Residue-by-residue notes on a minibinder against a Leptospira anti-sigma factor antagonist

The most distinctive feature of this site is a tyrosine in a target loop, an exposed aromatic ring with an acidic residue right beside it. The target is an anti-sigma factor antagonist from Leptospira, possibly one domain of the full protein. Proteins of this family help control transcription by binding the partners that hold sigma factors in check. The binder is a 63-residue helical minibinder. Every structure and every binding result below was computed; nothing was measured at the bench.

Target sequence: MKIIVNESDLTYEGLSDFHRKITELIDKTEIDLLLDFHKISMTLDSSTIGELMKFHSLMKAKHLTLRLINVNKLTRTVFRLNKLDSILAFEDSIPS
Starting binder sequence: SKEELEAEIRRIRREIDRIFFAQERLRGAGVSERNRRAYERLSARDRALMLRLMAVVEELENQ

Predicted structure:
């Protein structure tokens, strides 16, 4: 199941709704969830990273994987430095 | 020095934590243009600190 992340999802006004939307999808899903960051040019902030870790934990509890695609290099480097790259599954693209 | 770089990493991580909770408080406050500006300033500082963290860790790895 693939979800395209918009910049509006990560804003002051949007983050709570994004949390609710994704956690509801995680609750119902029987397959891996893919978050596509191709529209996101800025490095993710800590609030967004914290949400991704919550989503990861929820998916892991169901024995499923949260996959992140098209995350820019700078953000991936930040994740590596925080030792999060071994926890979150980063991919450049997903064949379908 | 290695010790100075490690101390800087700890300082940066603490400040990132403070920003995270400040942003949480702003999301819990009523929506306003003032609060949006404060949130976005914190977001920009958070991203800048993460870039600084990357630079400090890279320097430490070169020790």
């Amino acid at each position: 199941m693939k979800i395209i992340v918009n910049e509006s999802d990560l804003t002051y006004e949007g983050l709570s709704d994004f949390h609710r939307k994704i956690t509801e999808l995680i609750d119902k899903t029987e397959i891996d969830l893919l978050l596509d960051f191709h529209k996101i040019s800025m490095t993710l902030d800590s609030s967004t990273i914290g949400e991704l870790m919550k989503f990861h934990s929820l998916m892991k509890a169901k024995h499923l994987t949260l996959r992140l695609i098209n995350v820019n290099k700078l953000t991936r480097t930040v994740f590596r430095l925080n030792k999060l790259d071994s926890i979150l599954a980063f991919e450049d693209s997903i064949p379908s | 020095s290695k010790e100075e770089l490690e101390a800087e990493i700890r300082r940066i991580r603490r400040e990132i934590d403070r920003i995270f909770f400040a942003q949480e408080r702003l999301r819990g406050a009523g929506v306003s243009e003032r609060n949006r500006r404060a949130y976005e300033r914190l977001s920009a500082r958070d991203r800048a600190l993460m870039l600084r963290l990357m630079a400090v860790v890279e320097e430490l790895e070169n020790q």

That tyrosine is Tyr12, and its acidic neighbor is Glu13. The rest of the site includes the loop from Met42 to Asp45, the helix start at Ser46 and Ser47, and a greasier helical patch at Leu74, Thr77, Val78 and Leu81. In the starting model, the binder's Arg27, Asn35, Arg36 and Tyr39 surrounded Tyr12, its Ser43, Asp46 and Arg47 met the Asp45 region, and its Met50, Leu51, Met54 and Val57 covered the greasy patch.

The first variant combined F20Y, on the binder's first helix, with M50R, on its second. Predicted affinity was about unchanged, so the baseline stayed as it was. Tyr20 kept Phe20's contact with target Ser46 and Ser47. Met50 had rested against Asp45, Ile49 and Val78; Arg50 kept only Val78 and added a hydrogen bond to Ser46. The polar gain may have offset the lost contact, though the pair can't be separated.

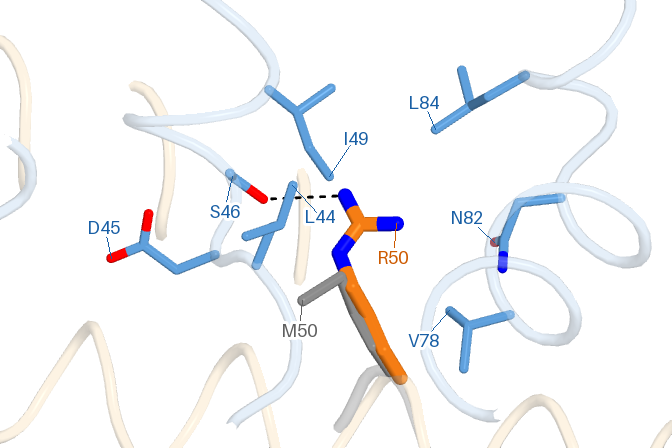
Close-up of M50R near target residues Asp45, Ser46, Ile49 and Val78, with the old side chain in gray, the new one in orange and the target's residues in blue. These views use one predicted model apiece and draw its polar contacts as dashes; a bond that most other predictions lack is treated as absent in the text.

Next came R36Y with E61L, both on the second helix. This variant was a far poorer predicted binder, and the baseline was kept. Arg36 had lain against Tyr12 and formed a salt bridge with Glu13, while Glu61 only grazed target Arg80. The model could not place the variant reliably, so there are no new contacts to read. Losing the positive charge opposite Glu13 is a likely factor, but E61L was there too.

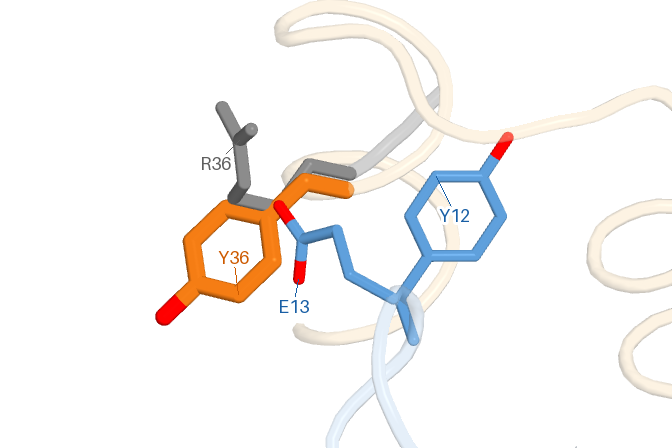
Close-up of R36Y, laid onto the earlier design's pose, with target residues Tyr12 and Glu13.

R36W then tested that position alone. It ranked far lower than the baseline, which carried on unchanged. Again the model gave no trustworthy placement. Tryptophan is aromatic, as tyrosine is, but neither can replace arginine's charge beside Glu13, which probably matters here.

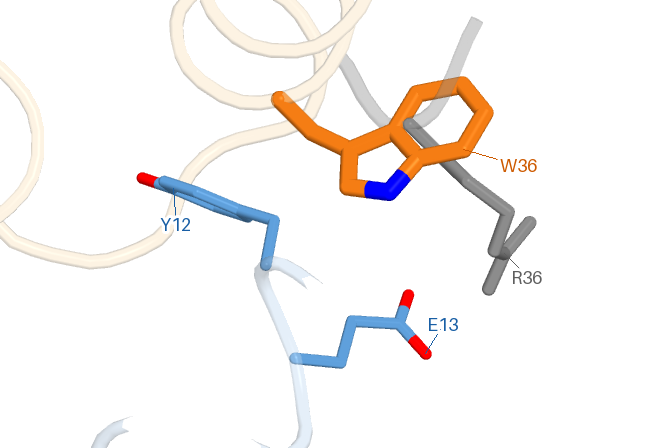
Close-up of R36W with target residues Tyr12 and Glu13.

S43L and R47W were made together on the second helix. The result was a large predicted loss, and neither was carried forward. Ser43 had hydrogen-bonded to Asp45, and Arg47 had lain along Met42, Thr43 and Asp45. No dependable pose came back. Both mutations put bulky, uncharged side chains near an acidic residue, which plausibly hurt, but this variant can't say which one did more.

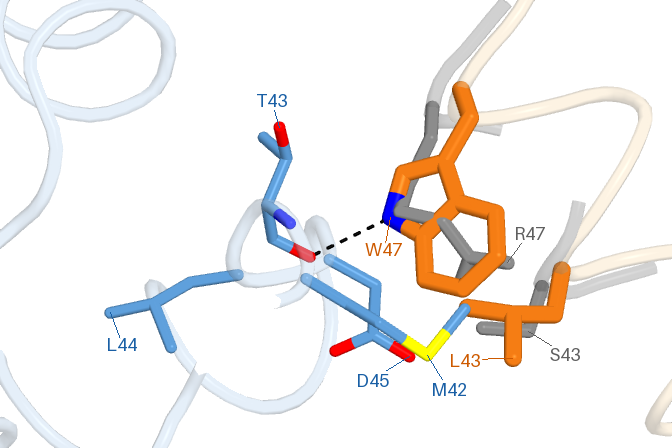
Close-up of S43L and R47W with target residues Met42, Thr43, Leu44 and Asp45.

D46Y, also on the second helix, had a far lower predicted affinity, so Asp46 stayed. That aspartate had touched Asp45 and Ser46, with hydrogen bonds to both the side chain and the backbone of Ser46. The tyrosine variant had no reliable pose. A large ring probably can't stand in for a small, charged hydrogen-bonding group here.

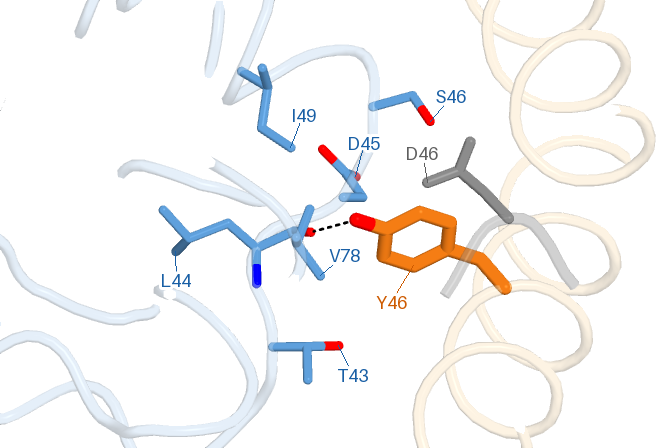
Close-up of D46Y with target residues Leu44, Asp45, Ser46 and Val78.

With Q23A, on the first helix, the variant ranked level with the baseline, and Gln23 was retained. Gln23 had hydrogen-bonded to target Ser47; Ala23 was only just within reach of it. Arg27 lost its own bond to Ser47 as well, while Tyr39 gained one. That replacement contact may be why little changed.

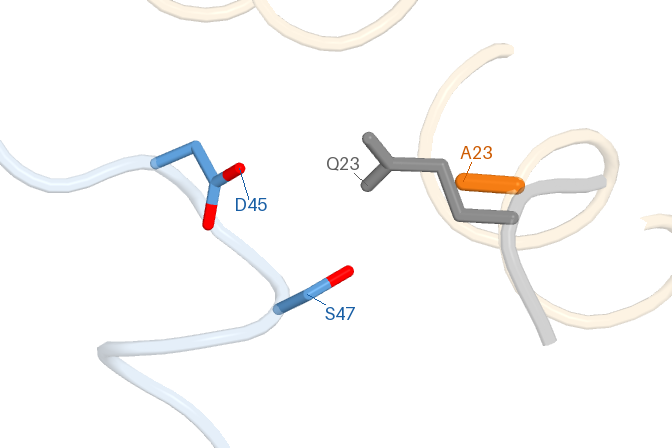
Close-up of Q23A with target residues Asp45 and Ser47.

R27I, on the first helix, was paired with V31P, in the loop between helices. It was a poorer predicted binder, and the baseline stood. Arg27 had covered Tyr12 and Leu15 and hydrogen-bonded to Ser47; Ile27 kept only Tyr12. Position 31 grazed Tyr12 before and after. The shorter, uncharged side chain at 27 is a reasonable suspect, but the proline could have contributed.

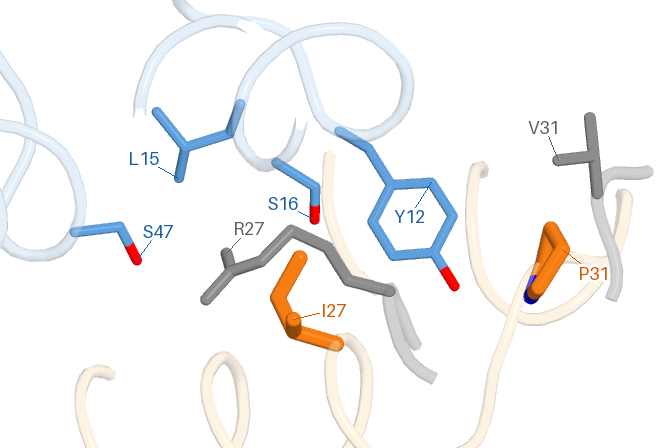
Close-up of R27I and V31P with target residues Tyr12, Leu15, Ser16 and Ser47.

M50H was the next variant, a single mutation on the second helix. Predicted affinity was higher, and His50 became part of the baseline. It kept the contact with Val78, gave up Asp45 and Ile49, and gained a hydrogen bond to Asn82. Elsewhere, Gln23 now bonded to Asp45, and Arg27 swapped its Ser47 bond for a salt bridge with Glu51, though it also sat near the like-charged Lys54. Histidine's mix of ring and polar groups may suit this mixed spot.

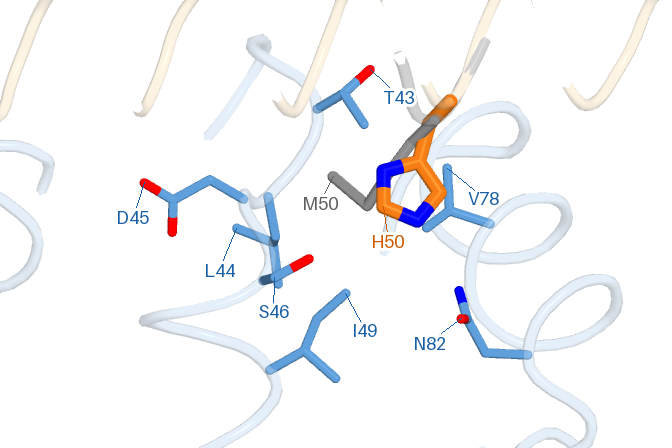
Close-up of M50H with target residues Ser46, Ile49, Val78 and Asn82.

On top of His50, Q23M and M54V were tried together. This variant ranked higher again, and both mutations were carried forward. Met23 replaced Gln23's hydrogen bond to Asp45 with simple contact. Val54, on the second helix, kept Thr77 and Leu81 but let go of Leu74. Glu24 gained a hydrogen bond to Ser47, and His50 gained one to Ser46. These new bonds may have helped, but nothing here shows which mutation deserves the credit.

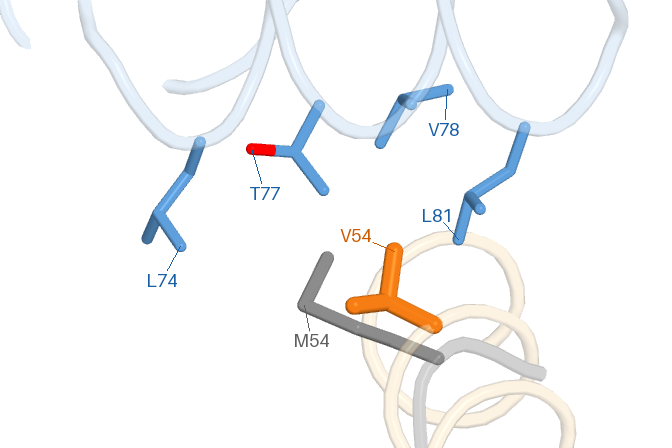
Close-up of M54V with target residues Leu74, Thr77, Val78 and Leu81.

V54A trimmed the new valine further. The predicted ranking hardly moved, and valine was kept. Ala54 still met Leu81 but no longer Thr77, and Arg27 lost its contact with Tyr12. The contacts alone would suggest some loss, so they don't explain the tie.

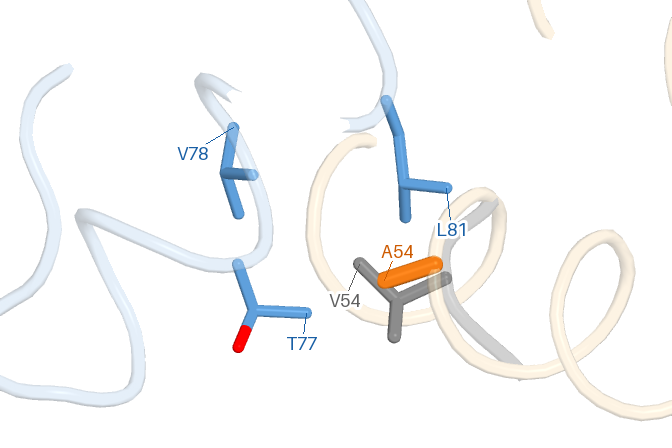
Close-up of V54A with target residues Thr77, Val78 and Leu81.

Y39I, at the middle of the second helix, brought a large predicted loss, so Tyr39 stayed in the baseline. Ile39 still touched Tyr12, as Tyr39 had, and Arg27 gained a bond to Ser47. Around it, however, Met23 lost Asp45, Glu24 lost Ser47, and Leu26's backbone lost its hydrogen bond to Tyr12. Isoleucine has no aromatic ring to set against Tyr12, which may be what unsettled the area.

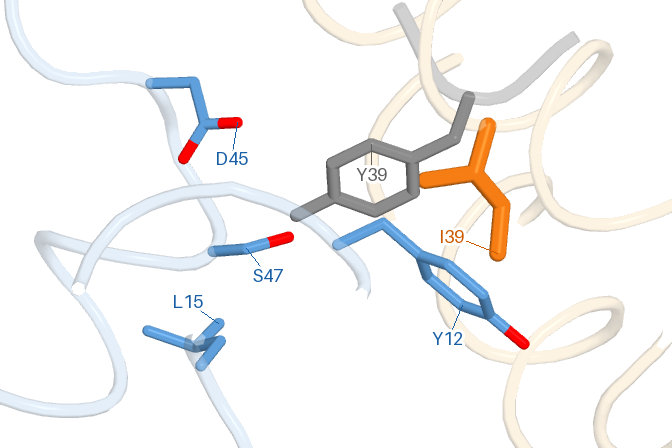
Close-up of Y39I with target residues Tyr12, Leu15, Asp45 and Ser47.

R11A and A44R, one on each helix, left predicted affinity about where it was, and the baseline did not change. Neither position had a steady target contact before or after, which fits the flat result.

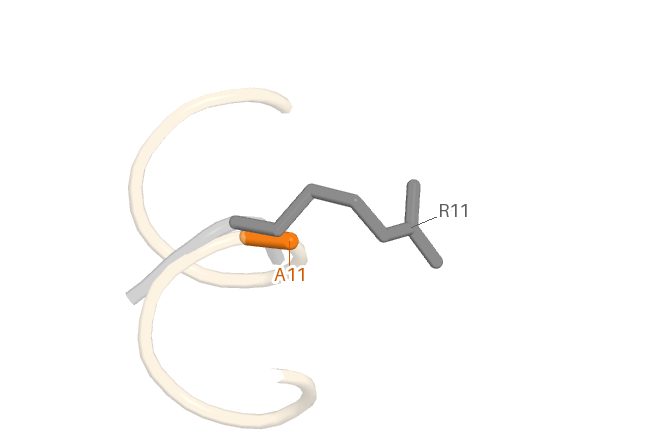
Close-up of R11A, with no target residue near enough to be drawn.

S43N made a modest change on the second helix. It ranked far lower, and Ser43 was kept. Oddly, Asn43 preserved both the hydrogen bond to Asp45 and the contact with it. The losses were nearby: Val31 and Asn35 came away from Tyr12, and Arg47 from Leu44. Asparagine is larger than serine, so crowding is a possible cause, but the contacts don't prove it.

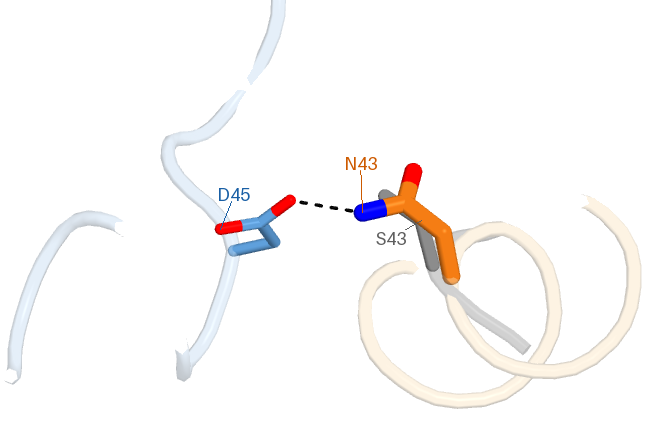
Close-up of S43N with target residue Asp45.

H50V took the histidine back to a greasy side chain. It was a far poorer predicted binder, so His50 remained. His50 had hydrogen-bonded to Ser46 and rested on Val78; Val50 only brushed Thr43 and Val78, and Arg47 lost Leu44. Valine is smaller and can't form that side-chain hydrogen bond, which probably accounts for part of the drop.

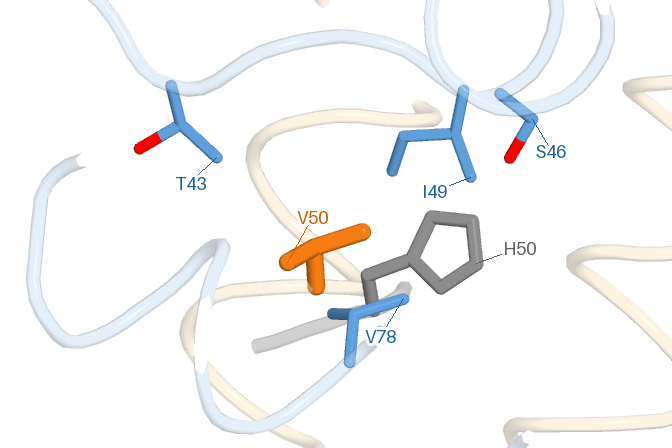
Close-up of H50V with target residues Thr43, Ser46, Ile49 and Val78.

R47T shortened the arginine on the second helix. Predicted affinity was lower, and Arg47 was retained. It had spanned Met42, Thr43, Leu44 and Asp45, whereas Thr47 just reached Thr43 and Asp45. Glu24 also ended up near the like-charged Glu51. Lost length and positive charge beside Asp45 are the likely reasons.

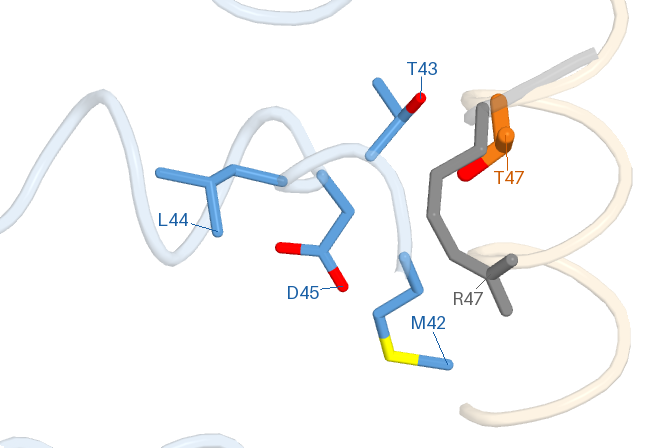
Close-up of R47T with target residues Met42, Thr43, Leu44 and Asp45.

Y39F removed only the hydroxyl from Tyr39. It ranked about even with the baseline, which kept tyrosine. Phe39 still lay against Tyr12 and also touched Ser47. The ring seems to matter more here than the hydroxyl.

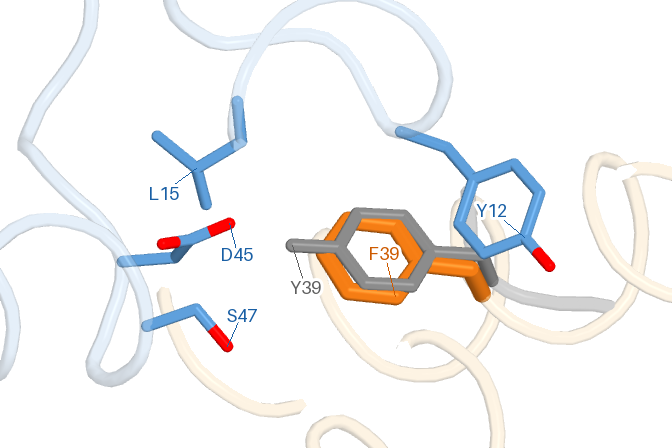
Close-up of Y39F with target residues Tyr12, Leu15, Asp45 and Ser47.

R27V tested the first-helix arginine by itself. The predicted loss was large, and Arg27 stayed. In this baseline it touched Tyr12 and Leu15, hydrogen-bonded to Ser16 and formed a salt bridge with Glu51. Val27 kept only Tyr12, and Glu24 lost its bond to Ser47. A short, uncharged side chain can't replace that salt bridge.

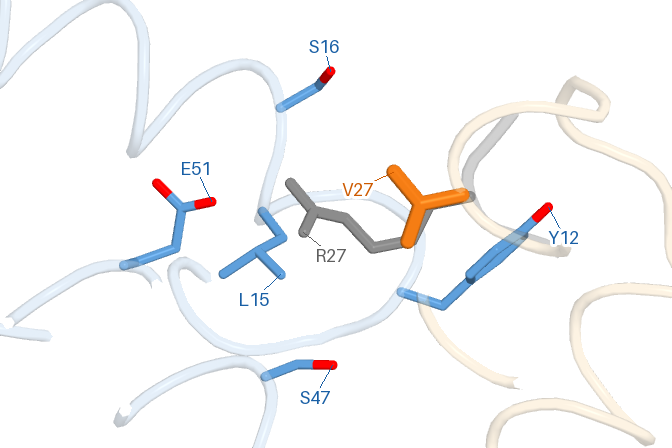
Close-up of R27V with target residues Tyr12, Leu15, Ser16, Ser47 and Glu51.

V54I enlarged the valine on the second helix. Predicted affinity was essentially the same, and Val54 was kept. Ile54 held the same Thr77 and Leu81 contacts. Arg27 lost Tyr12 and His50 lost its bond to Ser46, yet the ranking didn't follow, and the contacts don't say why.

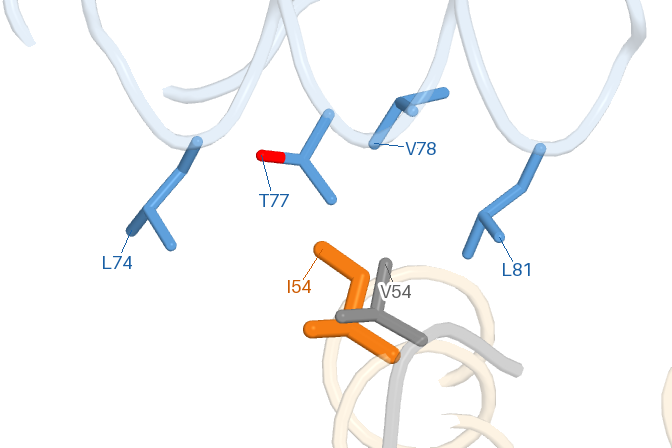
Close-up of V54I with target residues Leu74, Thr77, Val78 and Leu81.

The overall best was therefore the design carrying M50H, Q23M and M54V, which ranked far higher than the starting design, with a confidently modeled interface.

Final binder sequence: SKEELEAEIRRIRREIDRIFFAMERLRGAGVSERNRRAYERLSARDRALHLRLVAVVEELENQ

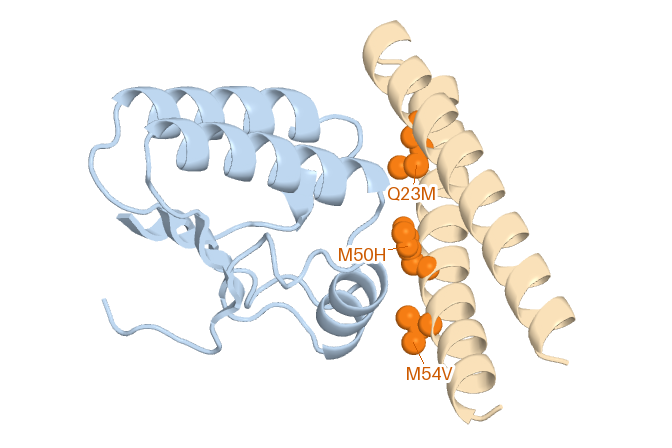
The whole final complex, with the target in pale blue, the binder in pale orange and the side chains that differ from the start as orange spheres.

What does this target want from a binder? Around Tyr12 and Glu13, the predictions favor an aromatic ring at 39, tyrosine or phenylalanine, and arginine at 36; avoid isoleucine at 39 and aromatics at 36. Keep arginine at 27, where it can reach Glu51, since valine alone cost a lot and isoleucine also lost ground, though alongside V31P. Against the Asp45 and Ser46 stretch, they favor small serine at 43, aspartate at 46 and long, positive arginine at 47. Asparagine at 43, tyrosine at 46 and threonine at 47 each did worse alone. Histidine is the best choice seen at 50, and valine should be avoided there. Position 54 is forgiving: alanine, valine and isoleucine ranked alike. Methionine at 23 is worth keeping, but its gain came together with M54V, so its own share is unknown.